Engineer: The target is a nucleotidyltransferase family protein from Liquorilactobacillus: MKYKQELKKIIEETPELMTLLQLINSLGLKDWALCAGTIRNLVWCQLTQRPYSILQNNIDVLYSDHSESYEQYLTKQAIISQKNSTCLWNFQNAALNAADSGAPYGKNLLTAISSIPETCSAVGIRLENMQVKIIAPYGLDDLFNFEAHPTSSFMNDPKKLQLYRRRMLRKNWPQNWSEAIIFDN

The starting design is a 63-residue minibinder: MKLPFFQSDPDDAILFLFLYYENNKDKLSEEEREEIEALIEAWLEEGDSPDIVEKMYRILEKI

This is the structural model for those sequences.
């Protein structure tokens, strides 16, 4: 995977992010990854030589735990948010969403990351044996090239593609990231 | 029973609502389907005005 070692190096050289990963790892979540905006923003700040902070984005954590009830999920999210109130946490249990309504983003970690609307955000990172591991079902090329493309999940359904396009208009990344190129398809 | 969701970002919430609709439309009443379809169409045409966002979250609380 192109850019894998570059991304790993950028992450390992970011003490704030490594501390965050160690914190998430300590929560005992099953099959988890830190995903999306936190990672995209890290790479885009690095490429443009802008200062980075994990506080610039919501902290999106995906995990998959088939044994967790909805009440346990709410309690866990409340406790973690209270103990770490400087971060805006967004925890999602992919297995729980699948149990009640069909999985909006998937039934497991890999499927949930693969269901993110744009390719540059479809990236997760985790710790395994204190090593950074990268989950990138569409690779890292679009992320490192400042490109947003619809993922295959969104490209193959006309209504999903319209939602992707509206999402990209609302995000309006080129206003703040002049290097960013948004693809309609 | 409430569904285990609520994204703070409206752009994520509308995606959840659409996917919930697609996966569950055979279990929804005609009134529920029409309400969700109208909201999604308004979102695609007008975007995330405060009124549309408020209506979206009211629907999400009911499902």
């Amino acid at each position: 995977m192109k850019y894998k070692q570059e991304l790993k190096k950028i992450i390992e050289e970011t003490p704030e992010l490594m501390t965050l990963l160690q914190l998430i790892n300590s929560l005992g979540l099953k099959d988890w990854a830190l995903c999306a905006g936190t990672i995209r923003n890290l790479v885009w700040c690095q490429l443009t030589q802008r200062p980075y902070s994990i506080l610039q984005n919501n902290i999106d954590v995906l995990y998959s735990d088939h044994s967790e009830s909805y009440e346990q999920y709410l309690t866990k999210q409340a406790i973690i948010s209270q103990k770490n109130s400087t971060c805006l946490w967004n925890f999602q249990n992919a297995a729980l969403n699948a149990a009640d309504s069909g999985a909006p983003y998937g039934k497991n970690l890999l499927t949930a990351i693969s269901s993110i609307p744009e390719t540059c955000s479809a990236v997760g990172i985790r710790l395994e044996n204190m090593q950074v591991k990268i989950i990138a079902p569409y690779g890292l090329d679009d992320l490192f090239n400042f490109e947003a493309h619809p993922t295959s999940s969104f490209m193959n359904d006309p209504k999903k593609l319209q939602l992707y396009r509206r999402r990209m208009l609302r995000k309006n990344w080129p206003q703040n990231w002049s290097e960013a190129i948004i693809f309609d398809n | 029973m409430k569904l285990p969701f609520f994204q703070s970002d409206p752009d994520d919430a509308i995606l959840f609502l659409f996917l919930y609709y697609e996966n569950n439309k055979d279990k929804l009443s005609e009134e529920e389907r029409e309400e969700i379809e109208a909201l999604i169409e308004a979102w695609l045409e007008e975007g995330d005005s405060p009124d549309i966002v408020e209506k979206m979250y009211r629907i999400l609380e009911k499902i």

Analyst: Every structure and binding outcome here is computed, not measured.

Engineer: The first step is Q7M. Binder Gln7, in helix 1, only grazes target Asn90. Does this swap improve predicted binding?

Analyst: No, it makes predicted binding far worse, so the starting design remains the incumbent. No reliable pose emerges. Methionine may suit this polar spot poorly, but such a faint contact hardly explains the size of the loss.

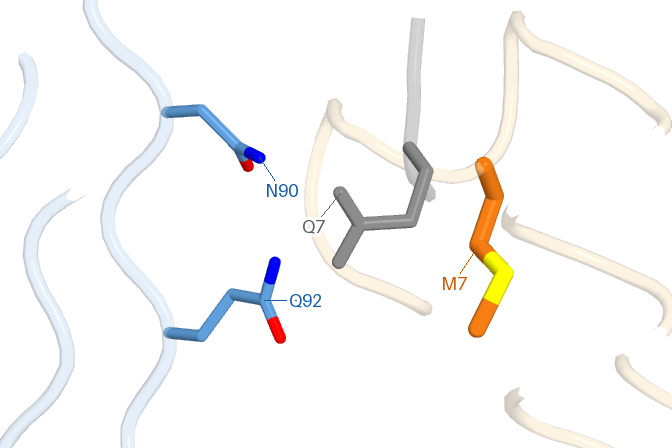
Q7M beside target Asn90 and Gln92, with the old side chain gray, the new one orange and target residues blue. In every panel, a dashed line is a polar contact in that particular model; only those that persist from model to model count as bonds in the text.

Engineer: In P4A/F18Y/K27R, Pro4 rests on target Tyr70 and Leu96, Phe18 in helix 2 lies against target Lys159, Lys160 and Leu163, and Lys27 has no lasting partner. Is it true that predicted binding would be unaffected?

Analyst: No, it is predicted to rise, and this becomes the incumbent. Ala4 loses proline's contacts, Tyr18 keeps phenylalanine's, and Arg27 reaches target Ala99. Binder Trp43 gains a backbone hydrogen bond to target Arg166. Tyrosine's hydroxyl may suit the lysine-rich surroundings, but no single swap can take the credit.

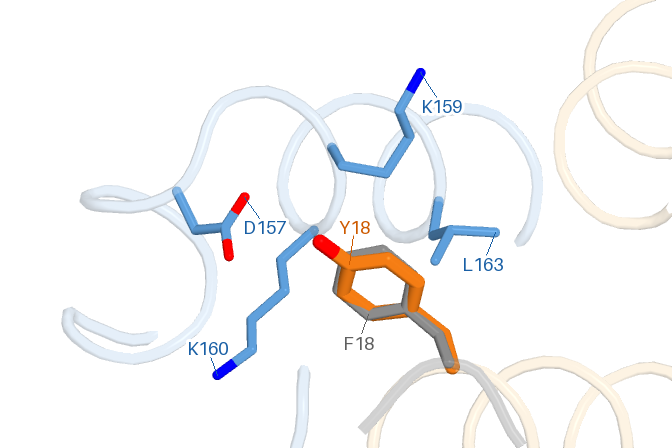
F18Y beside target Asp157, Lys159, Lys160 and Leu163.

Engineer: In L3V/F5S/F16M, Leu3 has no persistent contact, Phe5 leans on target Asn90, and Phe16 on target Pro104. In which direction does this push modelled binding?

Analyst: Nowhere; the prediction stays about level, and the incumbent holds. Val3 remains unengaged, Ser5 skims target Tyr73, Asn90 and Gln92, and Met16 covers target Pro104 and Tyr105. Flexible methionine may offset the ring lost at position 5.

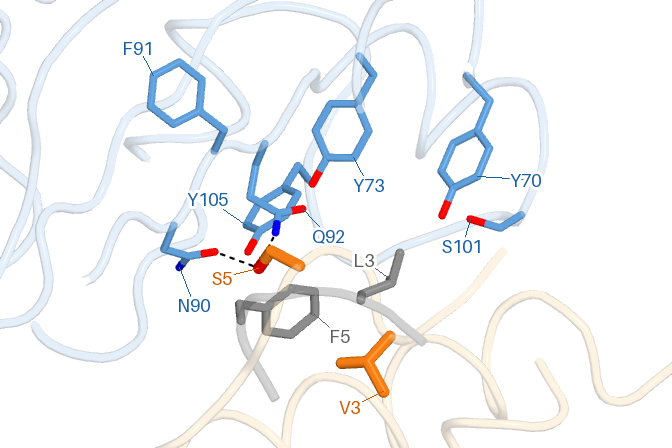
F5S and L3V near target Tyr70, Tyr73, Asn90 and Gln92.

Engineer: Take F16I/E22F/E41Q. Phe16 meets target Pro104. Glu22 forms a salt bridge with target Lys160 but lies near the like-charged Asp157, and Glu41 in helix 3 pairs with target Lys159. Is the change predicted to be neutral?

Analyst: No, it is predicted to be highly detrimental. Ile16 only brushes the target, Phe22 rests on target Lys160, and Gln41 hydrogen-bonds to target Lys159. Binder Tyr18 gains a hydrogen bond to target Asp157, while binder Trp43 loses its backbone bond. Losing the salt bridges and loosening position 16 probably outweighs any relief of repulsion.

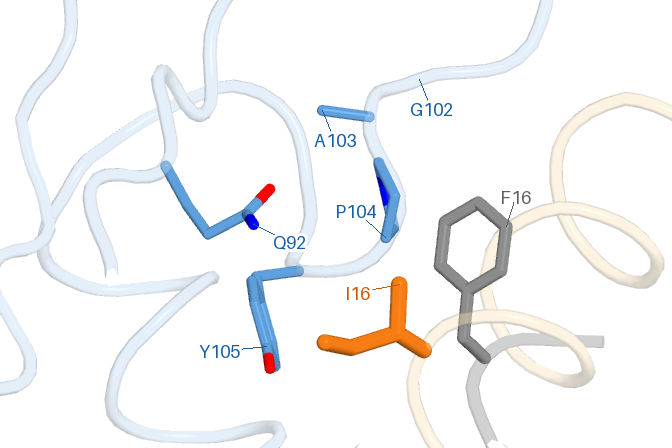
F16I near target Gln92, Pro104 and Tyr105.

Engineer: In K2Q/L15M/E46R, Lys2 grazes target Tyr70 and Glu46 grazes target Arg166. Leu15 in helix 2 nestles among target Pro117, Phe154, Leu163 and Arg167. True or false: this makes a weaker predicted binder.

Analyst: False; predicted binding barely shifts, and the incumbent stays. Met15 keeps leucine's partners, Gln2 hydrogen-bonds to target Tyr73 and Gln92, and Arg46 remains peripheral. The pocket around position 15 seems to accept another nonpolar side chain of similar size.

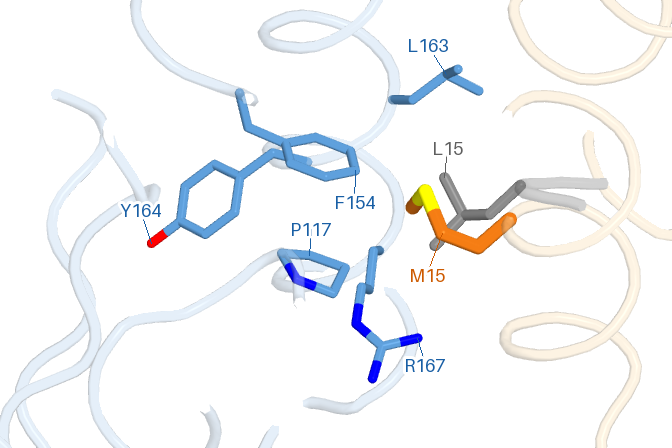
L15M among target Pro117, Phe154, Leu163 and Arg167.

Engineer: For K2R/P10I/Y18F, Lys2 skims target Tyr70, Pro10 skims target Arg170, and Tyr18 lies on target Lys159, Lys160 and Leu163. What is your best estimate: does this strengthen, weaken or preserve binding?

Analyst: Weakens, by this prediction. Arg2 settles against target Tyr73, while Ile10 and Phe18 keep the old contacts. Binder Leu15 loses target Leu163 and Arg167, and binder Trp43 trades its backbone bond to target Arg166 for packing. This fits a preference for tyrosine at 18 without isolating it.

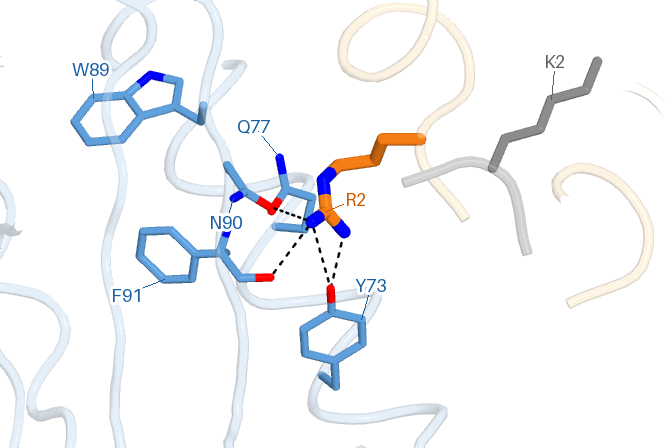
K2R near target Tyr73, Gln77 and Trp89, with the old binder overlaid on the new pose.

Engineer: L44I changes a helix 3 leucine that sits against target Gln162 and Leu163. Does it improve predicted binding?

Analyst: Yes, predicted binding improves, and this is the new incumbent. Ile44 keeps those partners and adds a backbone hydrogen bond to target Arg166. Binder Trp43 now leans on that arginine instead of target Arg170, which binder Pro10 takes up. Binder Asp11 gains a salt bridge with target Lys171, and binder Glu22 no longer crowds target Asp157. Isoleucine branches closer to the backbone, which may seat the helices better.

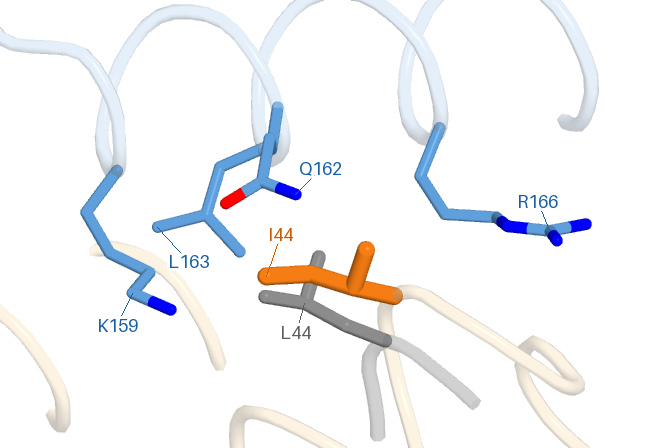
L44I beside target Lys159, Gln162, Leu163 and Arg166.

Engineer: In F6N/L15I/K25A, Leu15 now rests on target Phe154, while Phe6 and Lys25 lack stable contacts. Is it true that computed binding would be unaffected?

Analyst: Yes, it is computed to be essentially unaffected, so the swaps are not kept. Asn6 hydrogen-bonds to target Asn90 and the backbone of target Trp89, and Ile15 meets target Pro117 and Phe154. The binder shifts, however, losing the links from Ser8 to target Asn58 and from Asp11 to target Lys171. Gains and losses plausibly cancel.

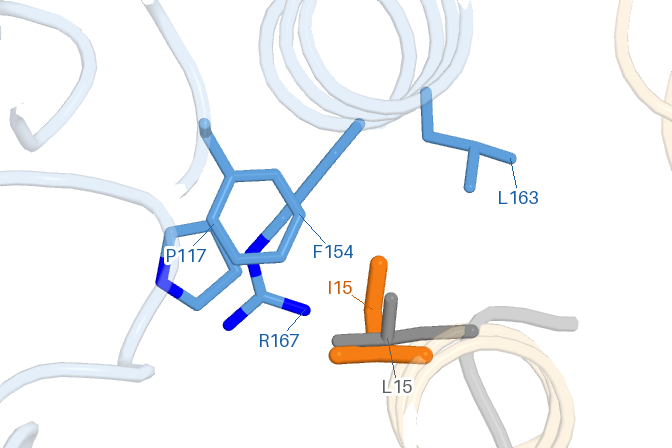
L15I among target Pro117, Phe154, Leu163 and Arg167.

Engineer: Consider M1G/D11Y/D12Y. Met1 lies across target Tyr70, Tyr73 and Leu74. In helix 2, Asp11 forms salt bridges with target Arg170 and Lys171, and Asp12 with target Arg167. Which way does predicted binding move?

Analyst: Steeply downward, in the prediction. The pose changes: Gly1 makes a backbone hydrogen bond to target Tyr70, Tyr11 lodges against target Pro117, Leu163 and Arg167, and Tyr12 grazes target Asp60 and Asn90. Aromatic packing apparently cannot replace the charge pairs and methionine's contacts together.

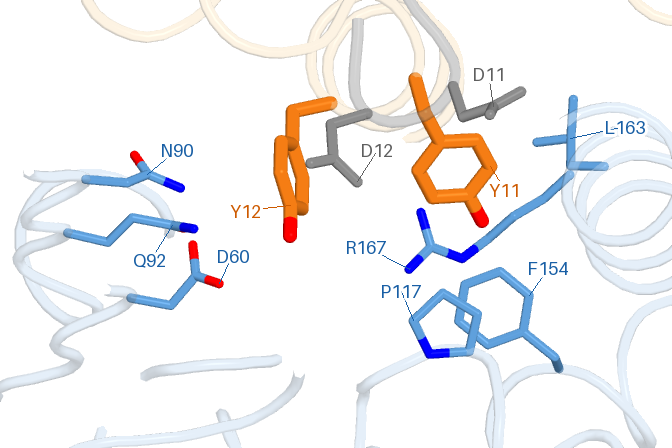
D11Y and D12Y near target Asp60, Asn90, Pro117, Leu163 and Arg167.

Engineer: In F5W/F16S/I44R, Phe5 touches target Asn90, Phe16 now touches target Gly102, and Ile44 engages target Gln162, Leu163 and Arg166. Is this a neutral step for modelled binding?

Analyst: No, it is modelled as severely detrimental, with no trustworthy pose to inspect. Arg44 would bring positive charge to an already positive helix, though tryptophan's bulk or the ring lost at 16 could also matter.

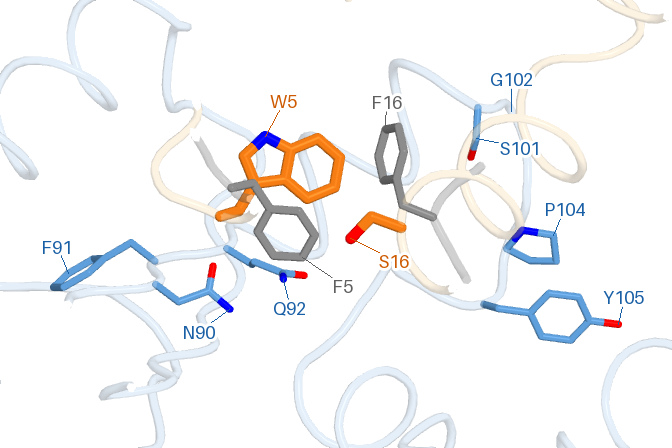
F5W and F16S near target Asn90, Gln92, Gly102 and Pro104.

Engineer: F5N alone replaces the helix 1 ring resting on target Asn90. True or false: predicted binding weakens.

Analyst: True, it is predicted to weaken. Asn5 finds no lasting partner, and binder Ser8 loses its hydrogen bond to target Asn58. The ring may steady this region, although serine is tolerated alongside L3V/F16M, so it is not needed in every context.

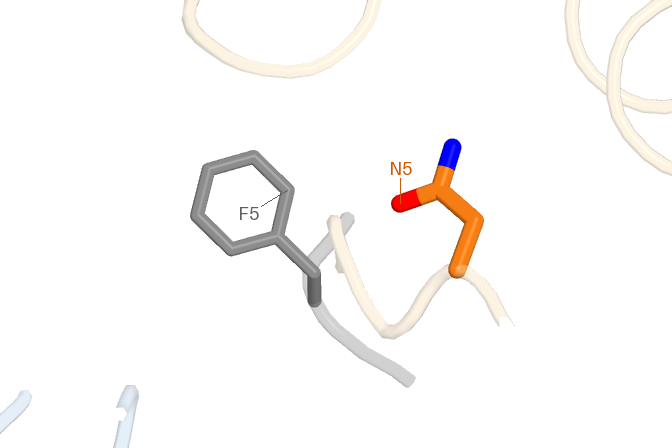
F5N with the old binder overlaid on the new pose and no target residue near enough to draw.

Engineer: E41D shortens the acid paired with target Lys159. Do you expect it to strengthen, weaken or preserve binding?

Analyst: Preserve it, by this prediction, and the incumbent keeps Glu41. Asp41 retains the salt bridge while some packing rearranges elsewhere. Charge seems to matter more than reach here.

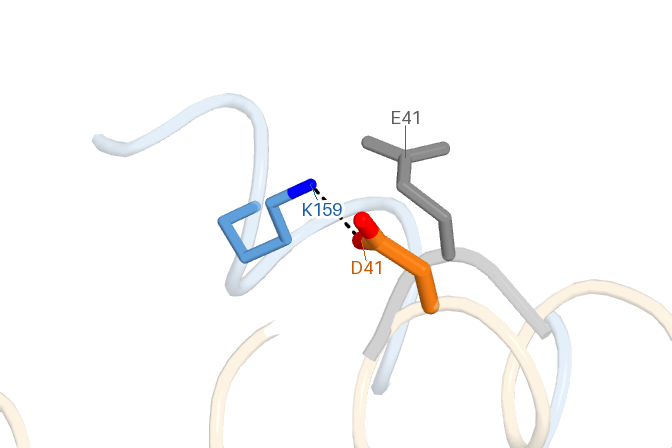
E41D beside target Lys159.

Engineer: In M1Q/I40G/D48Q, Met1 covers target Tyr70, Tyr73 and Leu74, Ile40 leans on target Lys159, and loop residue Asp48 lies against target Arg170 in a salt bridge. Does this improve predicted binding?

Analyst: No, predicted binding is much worse. The binder moves, Gln1 only brushes target Leu96, and Gly40 and Gln48 disengage. Lost packing, lost charge pairing and glycine's tendency to loosen helices could all contribute.

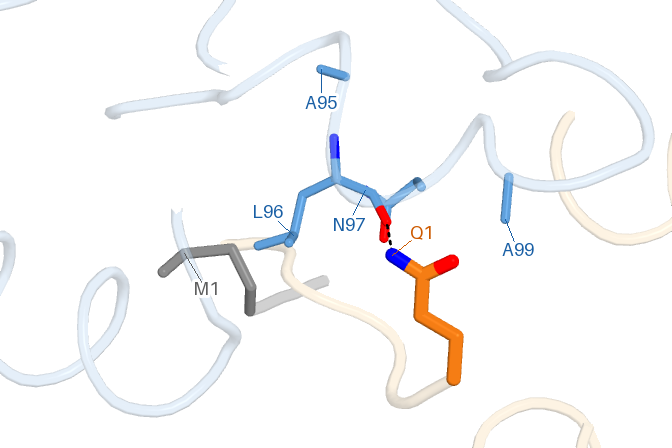
M1Q near target Ala95, Leu96, Asn97 and Ala99, with the old binder overlaid on the new pose.

Engineer: For D11W/I44W/E45M, Asp11 pairs with target Arg170 and Lys171, Ile44 sits on target Gln162 and Leu163, and both Ile44 and Glu45 make backbone bonds to target Arg166. Is it true that predicted binding would be unaffected?

Analyst: No, it is predicted to drop sharply, and no dependable pose remains. The tryptophans may be too bulky, and removing the acids probably reduces attraction to this basic surface.

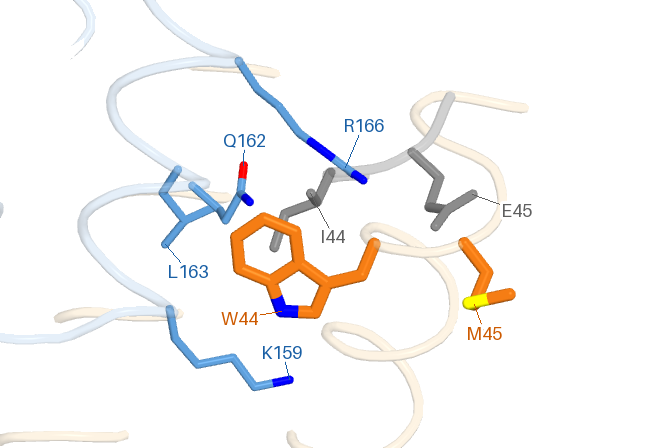
I44W and E45M near target Lys159, Gln162, Leu163 and Arg166.

Engineer: In Y18W/I44T/E46D, Tyr18 lies on target Lys159, Lys160 and Leu163, Ile44 engages target Gln162, Leu163 and Arg166, and Glu46 grazes that arginine. In which direction does this push computed binding?

Analyst: Far downward, as computed. Trp18 keeps the same partners and Asp46 gains a backbone bond to target Arg166, but Thr44 retains only target Gln162. Binder Ile40 loses target Lys159, and binder Asp11 loses target Lys171. Smaller, polar threonine may cover target Leu163 poorly, though the larger ring could share the blame.

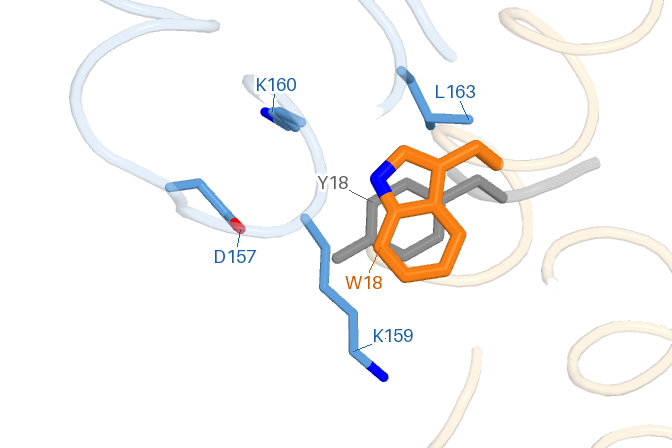
Y18W beside target Asp157, Lys159, Lys160 and Leu163.

Engineer: Which design comes out best overall?

Analyst: The one carrying P4A/F18Y/K27R/L44I, which has a confidently modelled interface and is predicted to bind far better than the start: MKLAFFQSDPDDAILFLYLYYENNKDRLSEEEREEIEALIEAWIEEGDSPDIVEKMYRILEKI

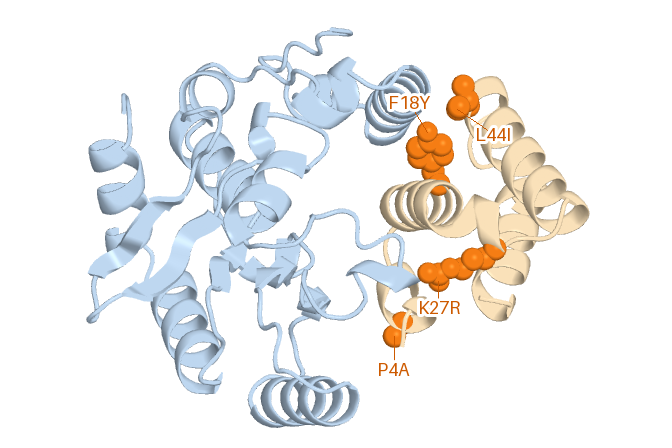
The whole final complex, with the target pale blue, the binder pale orange and side chains that differ from the start as orange spheres.

Engineer: What does this target want from a binder?

Analyst: The predictions favor acids facing its basic helix: binder Asp9, Asp11, Asp12 and Asp48 against target Arg167, Arg170 and Lys171, and either acid at binder position 41 against target Lys159.

They also favor snug packing around target Leu163. Binder Ile44 is the only gain traced to a single swap, while support for Tyr18 comes from combined steps. Binder position 15 appears to accept leucine, methionine or isoleucine against target Phe154, and the backbone of binder residues 43 to 45 holds target Arg166. Farther out, binder Met1, Phe5, Phe16, Leu19 and Ile40 supply nonpolar contact.

The predictions disfavor Q7M and F5N individually. With less certain attribution, they also argue against removing salt-bridging acids, stripping the nonpolar side chains from positions 1 and 40, or putting a charged, polar or very large residue at 44.